# Binding the methionine face of a biotin/lipoyl-binding carrier protein

A methionine projects from a strand of the target, a biotin/lipoyl-binding carrier protein from an Acidimicrobiales bacterium, and a 71-residue minibinder closes its second and third helices around it. All structures and binding outcomes here are computed, not measured.

Target: MRQQAAIQSPQRAGGSSSAHSRGGAAAARLALRRPFAPGPSRRDNVLDVRAELTATVWKVVAEVGTAVAAGDDLLILESMKMEIPVTAPESGTLAEMHVAEGDSVAEGDVLAVVATS

Starting binder: PPSNLSPADRREYERLLRELERLRRQAGGSEEIERLFPQVRQNLEIGRKYGKPPGQARELVEEFRRAVEAQ

Predicted complex (target, then binder):
């Protein structure tokens, strides 16, 4: 049975009030379970590297598009006169660098993105 | 992925992580130290997990000690 006919567009404002106004709103309640400090976050083959403190970007070490090994420095933050390396949490390719030298960052900000395999 | 740390380096990372916690407590709840601590700890944890020699970690803990003492 073929049903795909070229139907001319309906007209009249649809008095169609059969809206099923429930939704997936219940799923939103699960987001309240964030039990720990910000850190790298993971999505399918992509790992966000986040700041865990307010700091200034002192130096950007890694270059976008290059391979990084786990533990390699990506950039260095400065806070309270400490220079704190921010390191790759896993091996991969540095896909994005969201900050530049001299930028201020806040806790939770994405600093870089590592594409993992 | 498994760590390739020697037993001595693994013990050194464990010592450094304990020292970091001790220094955090010595700071008595300083807001600035509490903000700094998670980033320093994360650096150490990643280094340990992936077998980085602990020299940088030692330097970082020493810098953290100085920051605590400046409070």
């Amino acid at each position: 049975m073929r049903q795909q006919a070229a139907i001319q567009s309906p007209q009249r404002a649809g008095g169609s009030s059969s809206a099923h106004s429930r939704g997936g709103a219940a799923a939103a309640r699960l987001a309240l379970r964030r039990p720990f400090a910000p850190g790298p976050s993971r999505r399918d083959n992509v790992l966000d590297v986040r700041a865990e403190l307010t700091a200034t970007v002192w130096k950007v070490v890694a270059e976008v598009g290059t391979a990084v090994a786990a533990g390699d420095d990506l950039l260095i933050l400065e806070s309270m006169k400490m220079e704190i390396p921010v390191t790759a949490p896993e091996s991969g390719t540095l896909a994005e660098m969201h900050v530049a030298e001299g930028d201020s960052v806040a806790e939770g900000d994405v600093l870089a993105v590592v594409a993992t395999s | 992925p498994p760590s390739n740390l020697s037993p001595a380096d693994r013990r050194e990372y464990e010592r450094l992580l304990r020292e970091l916690e001790r220094l955090r407590r010595q700071a008595g709840g300083s807001e600035e130290i509490e903000r700094l601590f998670p980033q320093v700890r994360q650096n150490l944890e990643i280094g340990r997990k992936y077998g980085k020699p602990p020299g940088q970690a030692r330097e970082l803990v020493e810098e953290f000690r100085r920051a605590v003492e400046a409070q």

That methionine is target Met82, surrounded by binder Leu36, Val40, Leu60, Glu63 and Phe64. Target Met80, Ile84 and Pro85 extend the nonpolar patch, with acidic Glu52, Asp72 and Asp73 at its margins. Each mutant is made from, and compared with, the parent: the best design so far.

## Helix 2 along the target's strands

The first mutant is I46R/Q56A/A67V. Binder Ile46 rests on target Pro89, Gln56 grazes target Asp73 and Pro85, and Ala67 has no lasting contact. Under these swaps, predicted binding is far worse. No reliable bound arrangement emerges, and the loss cannot be assigned to any one swap.

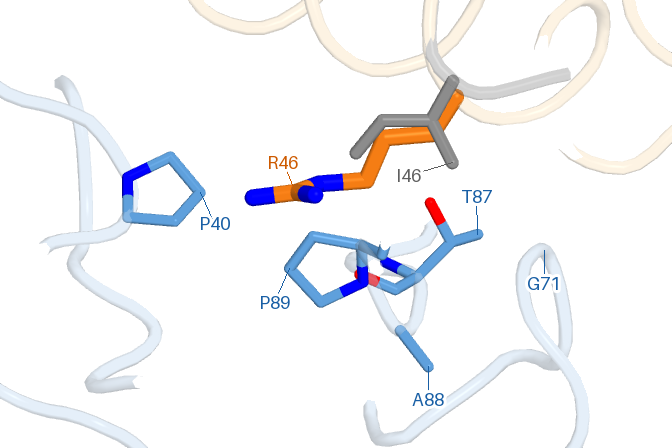
I46R is overlaid on the parent's pose, with the old side chain gray, the new one orange and target residues, including Thr87 and Pro89, blue. Throughout, dashed lines are the polar contacts of just the one model drawn; some don't hold up in repeat predictions, and the text doesn't count them.

V40T changes a binder valine lying against target Met82 and Ile84. The V40T mutant is predicted to bind far worse, and its placement is uncertain. Threonine is close to valine in shape, so the likely cost is a hydroxyl in nonpolar surroundings.

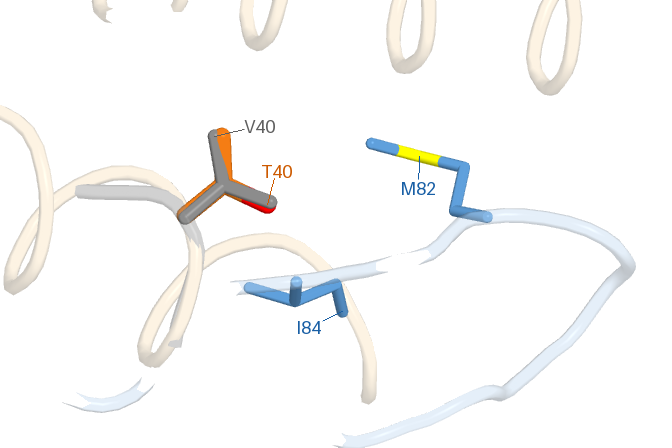
V40T is shown on the parent's pose beside target Met82 and Ile84.

R35Y replaces a binder arginine that only brushes target Glu52 and Leu53. Here, modelled binding suffers badly, with no dependable pose. Such light contacts do not explain the loss, though a flexible cation may suit this acidic margin better than a rigid ring.

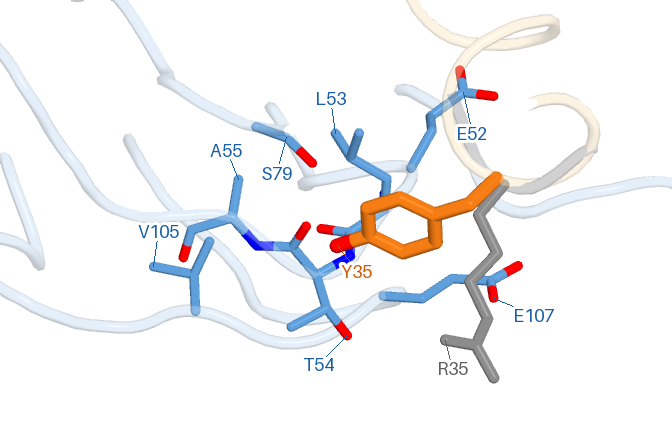
R35Y is shown on the parent's pose near target Glu52, Leu53 and Glu107.

Q42K/I46R/E63S alters binder Gln42, which touches target Pro40 and hydrogen-bonds to Glu52, along with Ile46 on target Pro89 and Glu63 on target Met82. The computed call is improved binding, and this mutant becomes the parent. Lys42 and Arg46 both form salt bridges with target Glu52, Arg46 also meets target Met1, and Ser63 stays against Met82. The binder shifts, losing contacts that include its Gln39 bond to the Glu52 backbone. Charge pairing plausibly outweighs those losses, although no swap is isolated.

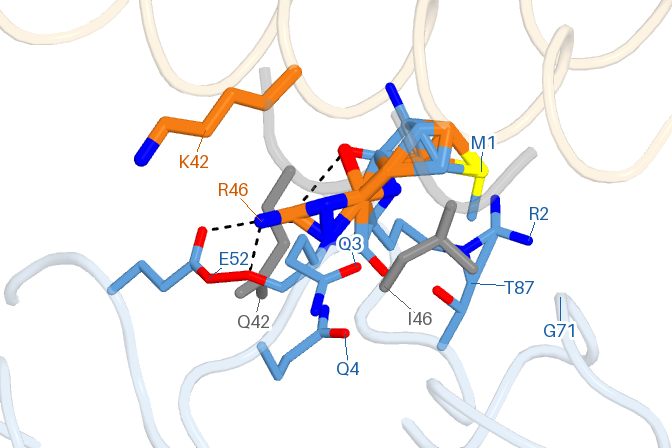
I46R and Q42K are shown with target Met1, Glu52, Gly71 and Thr87.

E32I/K42R/R46V changes binder Glu32, which lies on target Met80, and both salt-bridge partners of target Glu52. Following these swaps, the binder is expected to bind far less tightly and cannot be placed reliably. Valine cannot replace the charge or reach of Arg46, but the other swaps may also contribute.

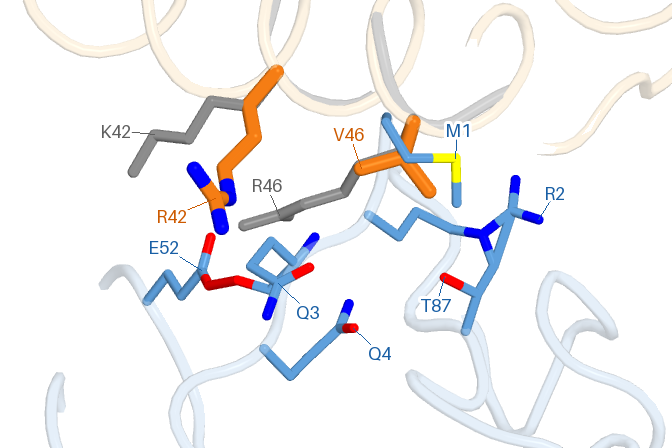
R46V and K42R are shown on the parent's pose near target Glu52 and Thr87.

## Helix 3, the nonpolar patch and its acidic margins

E59R reverses the charge of a binder residue with no persistent target contact. Under E59R, predicted binding is better, and the swap is carried forward. Arg59 makes no lasting contact either. Elsewhere, binder Gln39 gains a hydrogen bond to target Glu52, Asn43 meets target Pro85, and Arg46 bonds to the target's Thr87 backbone, while Lys52 loses its bonds to target Gly71 and Asp73. Longer-range attraction to this acidic face is one possible explanation.

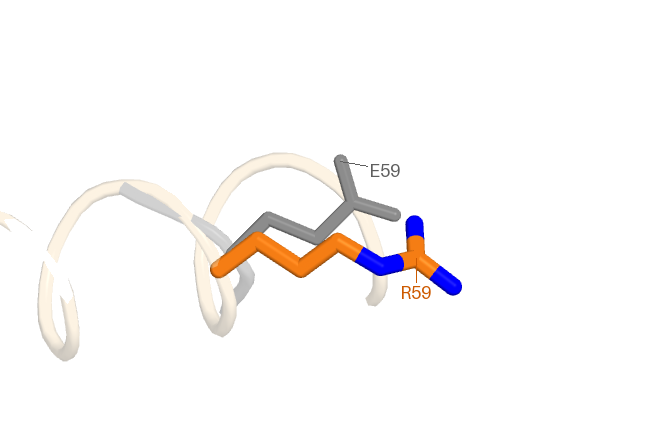
E59R is shown with no target residue close enough to draw.

V40F enlarges the binder valine resting on target Met82. The V40F mutant is predicted to bind far worse, with no trustworthy pose. Taken with V40T, this suggests a position that needs a side chain both small and nonpolar.

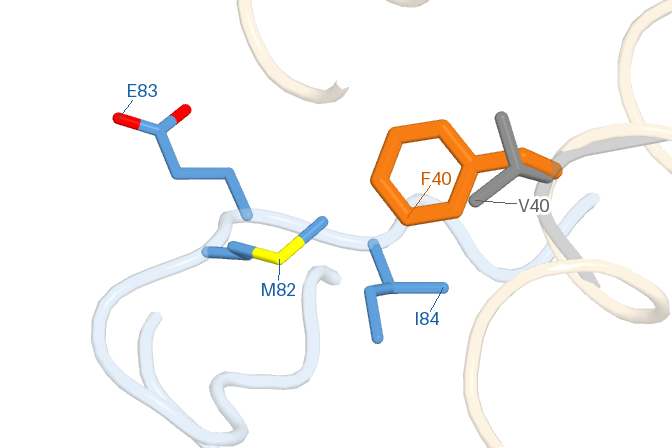
V40F is shown beside target Met82, Glu83 and Ile84.

I33F/K42H/K52Q replaces binder Ile33, which has no stable contact, Lys42, paired with target Glu52, and Lys52, now touching target Gly71 and paired with Asp72. With this combination, computed binding suffers heavily and the placement becomes uncertain. Losing both lysine charges is a plausible cause, though the added ring could also matter.

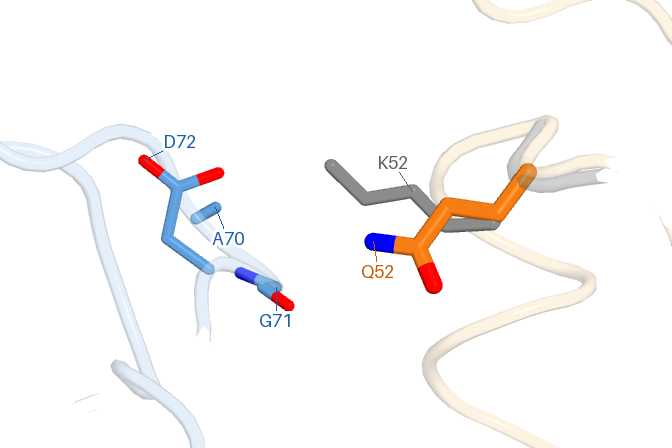
K52Q is shown on the parent's pose near target Ala70, Gly71 and Asp72.

K42Y changes only the binder lysine paired with target Glu52. The prediction is greatly weakened binding. Tyr42 lies against target Gln8 instead, the binder shifts, and its Gln39 also loses its hydrogen bond to Glu52. New bonds from binder Arg46 and Lys52 apparently cannot make up for these losses.

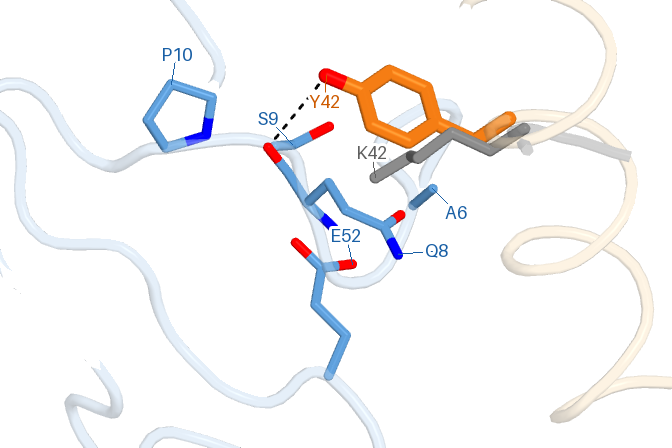
K42Y is shown with target Gln8, Ser9, Pro10 and Glu52.

A67V enlarges a helix 3 alanine that now grazes target Met80. Following A67V, the binder is expected to bind more tightly, and this mutant becomes the parent. Val67 lightly touches both target Met80 and Met82, probably extending the nonpolar cover. With I46R and A67V both accepted, suspicion for the first mutant falls on Q56A, though the backgrounds differ.

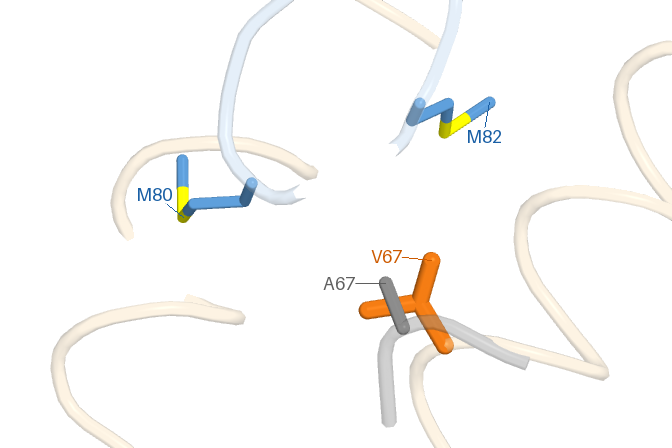
A67V is shown beside target Met80 and Met82.

## The helix 2 contact line and the binder's periphery

R46N/Y50L/F64T shortens three binder side chains. Arg46 hydrogen-bonds to target Thr87 and touches Pro89, Tyr50 touches target Ala70 and bonds to the Pro89 backbone, and Phe64 lies on target Met82. Under these swaps, modelled binding is far worse. In a shifted pose, Asn46 has no lasting contact, Leu50 keeps only Ala70, and Thr64 still meets Met82. Lost hydrogen bonds and thinner cover of the methionine may both contribute.

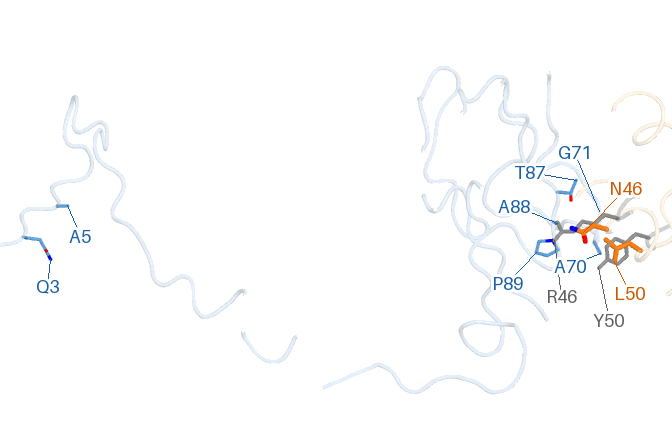
R46N and Y50L are shown with target Ala70, Thr87 and Pro89.

K42L puts a nonpolar side chain in place of the binder lysine bridging to target Glu52. The K42L mutant is predicted to bind far worse. The binder moves, and Leu42 only skims Glu52. As with tyrosine, the missing salt bridge is the likely cost.

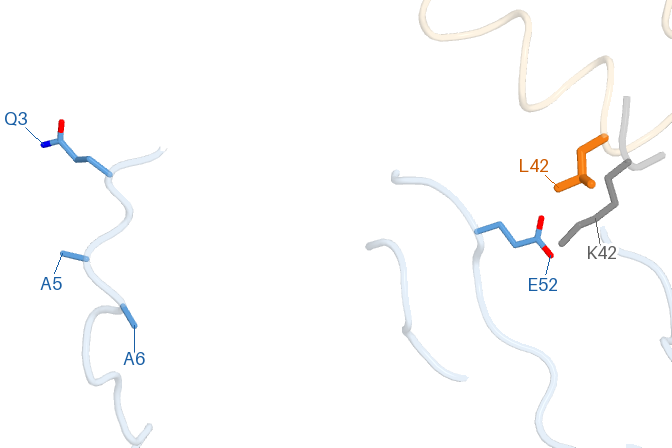
K42L is shown with target Gln3, Ala5, Ala6 and Glu52.

E62R reverses another helix 3 charge with no regular target partner. In this case, predicted binding is essentially unaffected, and the parent stays. Arg62 finds no partner either, and in a shifted pose binder Lys52 trades its salt bridge with target Asp72 for a bond to the Gly71 backbone. Extra positive charge does not seem to help everywhere.

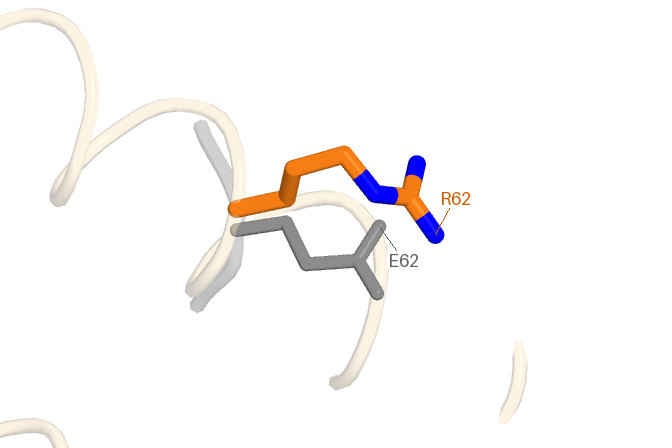
E62R is shown with no target residue within drawing range.

L36Y/K52L/Q56W changes binder Leu36, which sits against target Met80, Met82 and Ile84, Lys52, which touches target Gly71 and pairs with Asp72, and Gln56, now without a lasting contact. The computed call is greatly weakened binding, and no reliable pose emerges. Tyrosine may crowd the nonpolar patch and leucine cannot keep the salt bridge, but these effects cannot be separated from that of the tryptophan.

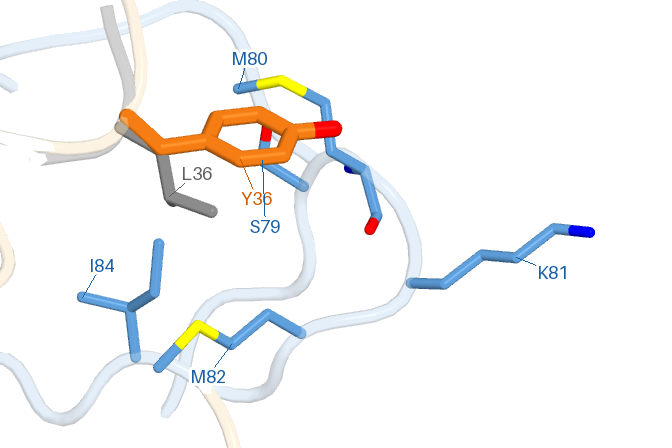
L36Y is shown on the parent's pose beside target Met80, Met82 and Ile84.

S3P changes a binder loop serine that makes no sustained target contact. Following S3P, the binder is expected to bind about as tightly as the parent, so the swap is dropped. Pro3 also stays clear of the target, which probably explains the tolerance.

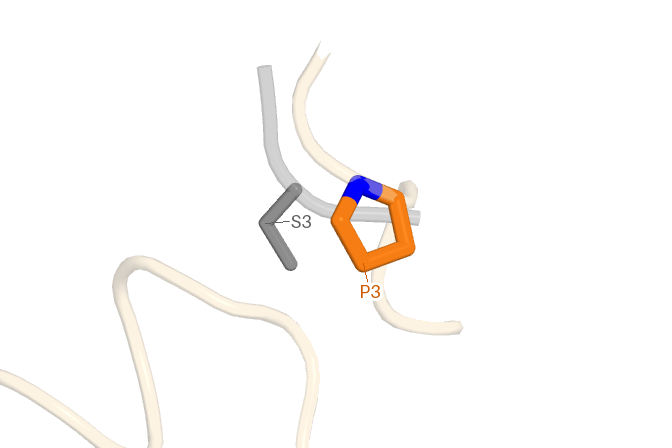
S3P is shown with the parent overlaid on the mutant's pose and no target residue near enough to draw.

P38N/P53S/E62R changes a helix 2 proline, a loop proline and a helix 3 glutamate of the binder, none in regular contact with the target. Under these swaps, predicted binding is better, and the mutant becomes the parent. The new side chains make no lasting contacts, but binder Ile33 now meets target Met80, Arg46 touches target Ala88, and Lys52 bonds to the target's Ala70 backbone. Since E62R alone changes little, replacing one or both prolines probably matters, perhaps by letting the binder's backbone settle against the target.

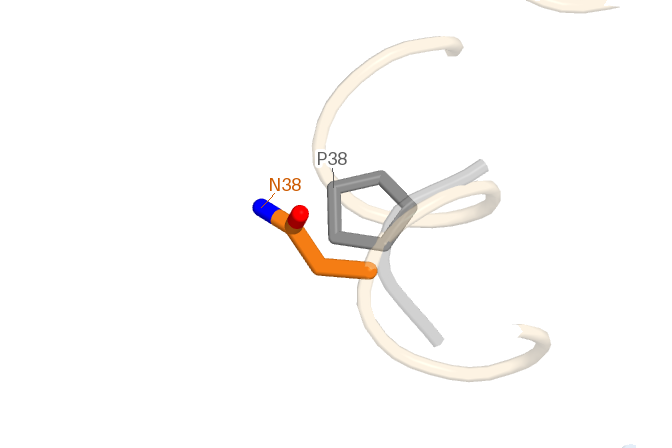
P38N is shown with no target residue close enough to draw.

I33K/L36F/K52R alters binder Ile33 on target Met80, Leu36 on target Met80, Met82 and Ile84, and Lys52, which engages target Ala70, Gly71 and Asp72. This mutant is predicted to bind far worse, and its placement is uncertain. A charge and a bulky ring both plausibly disturb the nonpolar patch, though none of these swaps is tested alone.

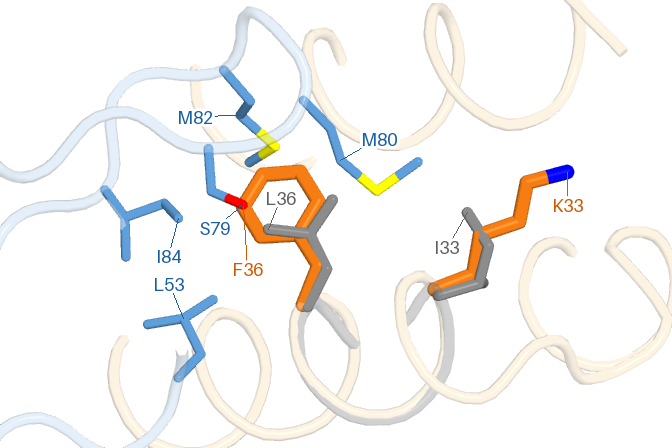
L36F and I33K are shown on the parent's pose near target Met80, Met82 and Ile84.

## The interface as a whole

The best design carries P38N/Q42K/I46R/P53S/E59R/E62R/E63S/A67V. It is predicted to bind far better than the starting binder, and its interface is modelled with confidence.

Final binder: PPSNLSPADRREYERLLRELERLRRQAGGSEEIERLFNQVRKNLERGRKYGKSPGQARRLVRSFRRVVEAQ

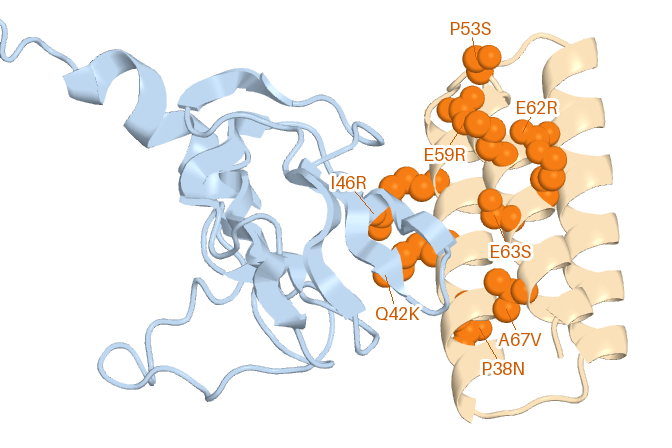
The final complex is shown with the target pale blue, the binder pale orange and the side chains that differ from the start as orange spheres.

The predictions favor a closely fitted nonpolar cover for target Met80 and Met82, supplied by binder Ile33, Leu36, Val40, Leu60, Phe64 and Val67. Position 40 appears to need a small nonpolar side chain, since both a hydroxyl and a ring fare badly there, and valine does better than alanine at 67. Rings at 36 and a charge at 33 look risky, though the evidence comes only from combined swaps.

Around that patch, the predictions favor long, positively charged side chains: binder Lys42 paired with target Glu52, Arg35 with target Glu107, and Lys52 with target Asp72. Binder Asn43, Arg46 and Tyr50 add hydrogen bonds to the target's backbone at Pro85, Thr87 and Pro89, respectively. Away from direct contact, arginine at binder position 59 helps, and so probably does replacing one or both prolines at 38 and 53. At the acidic margin, the clearest things to avoid are trading binder Lys42 for tyrosine or leucine, and Arg35 for tyrosine.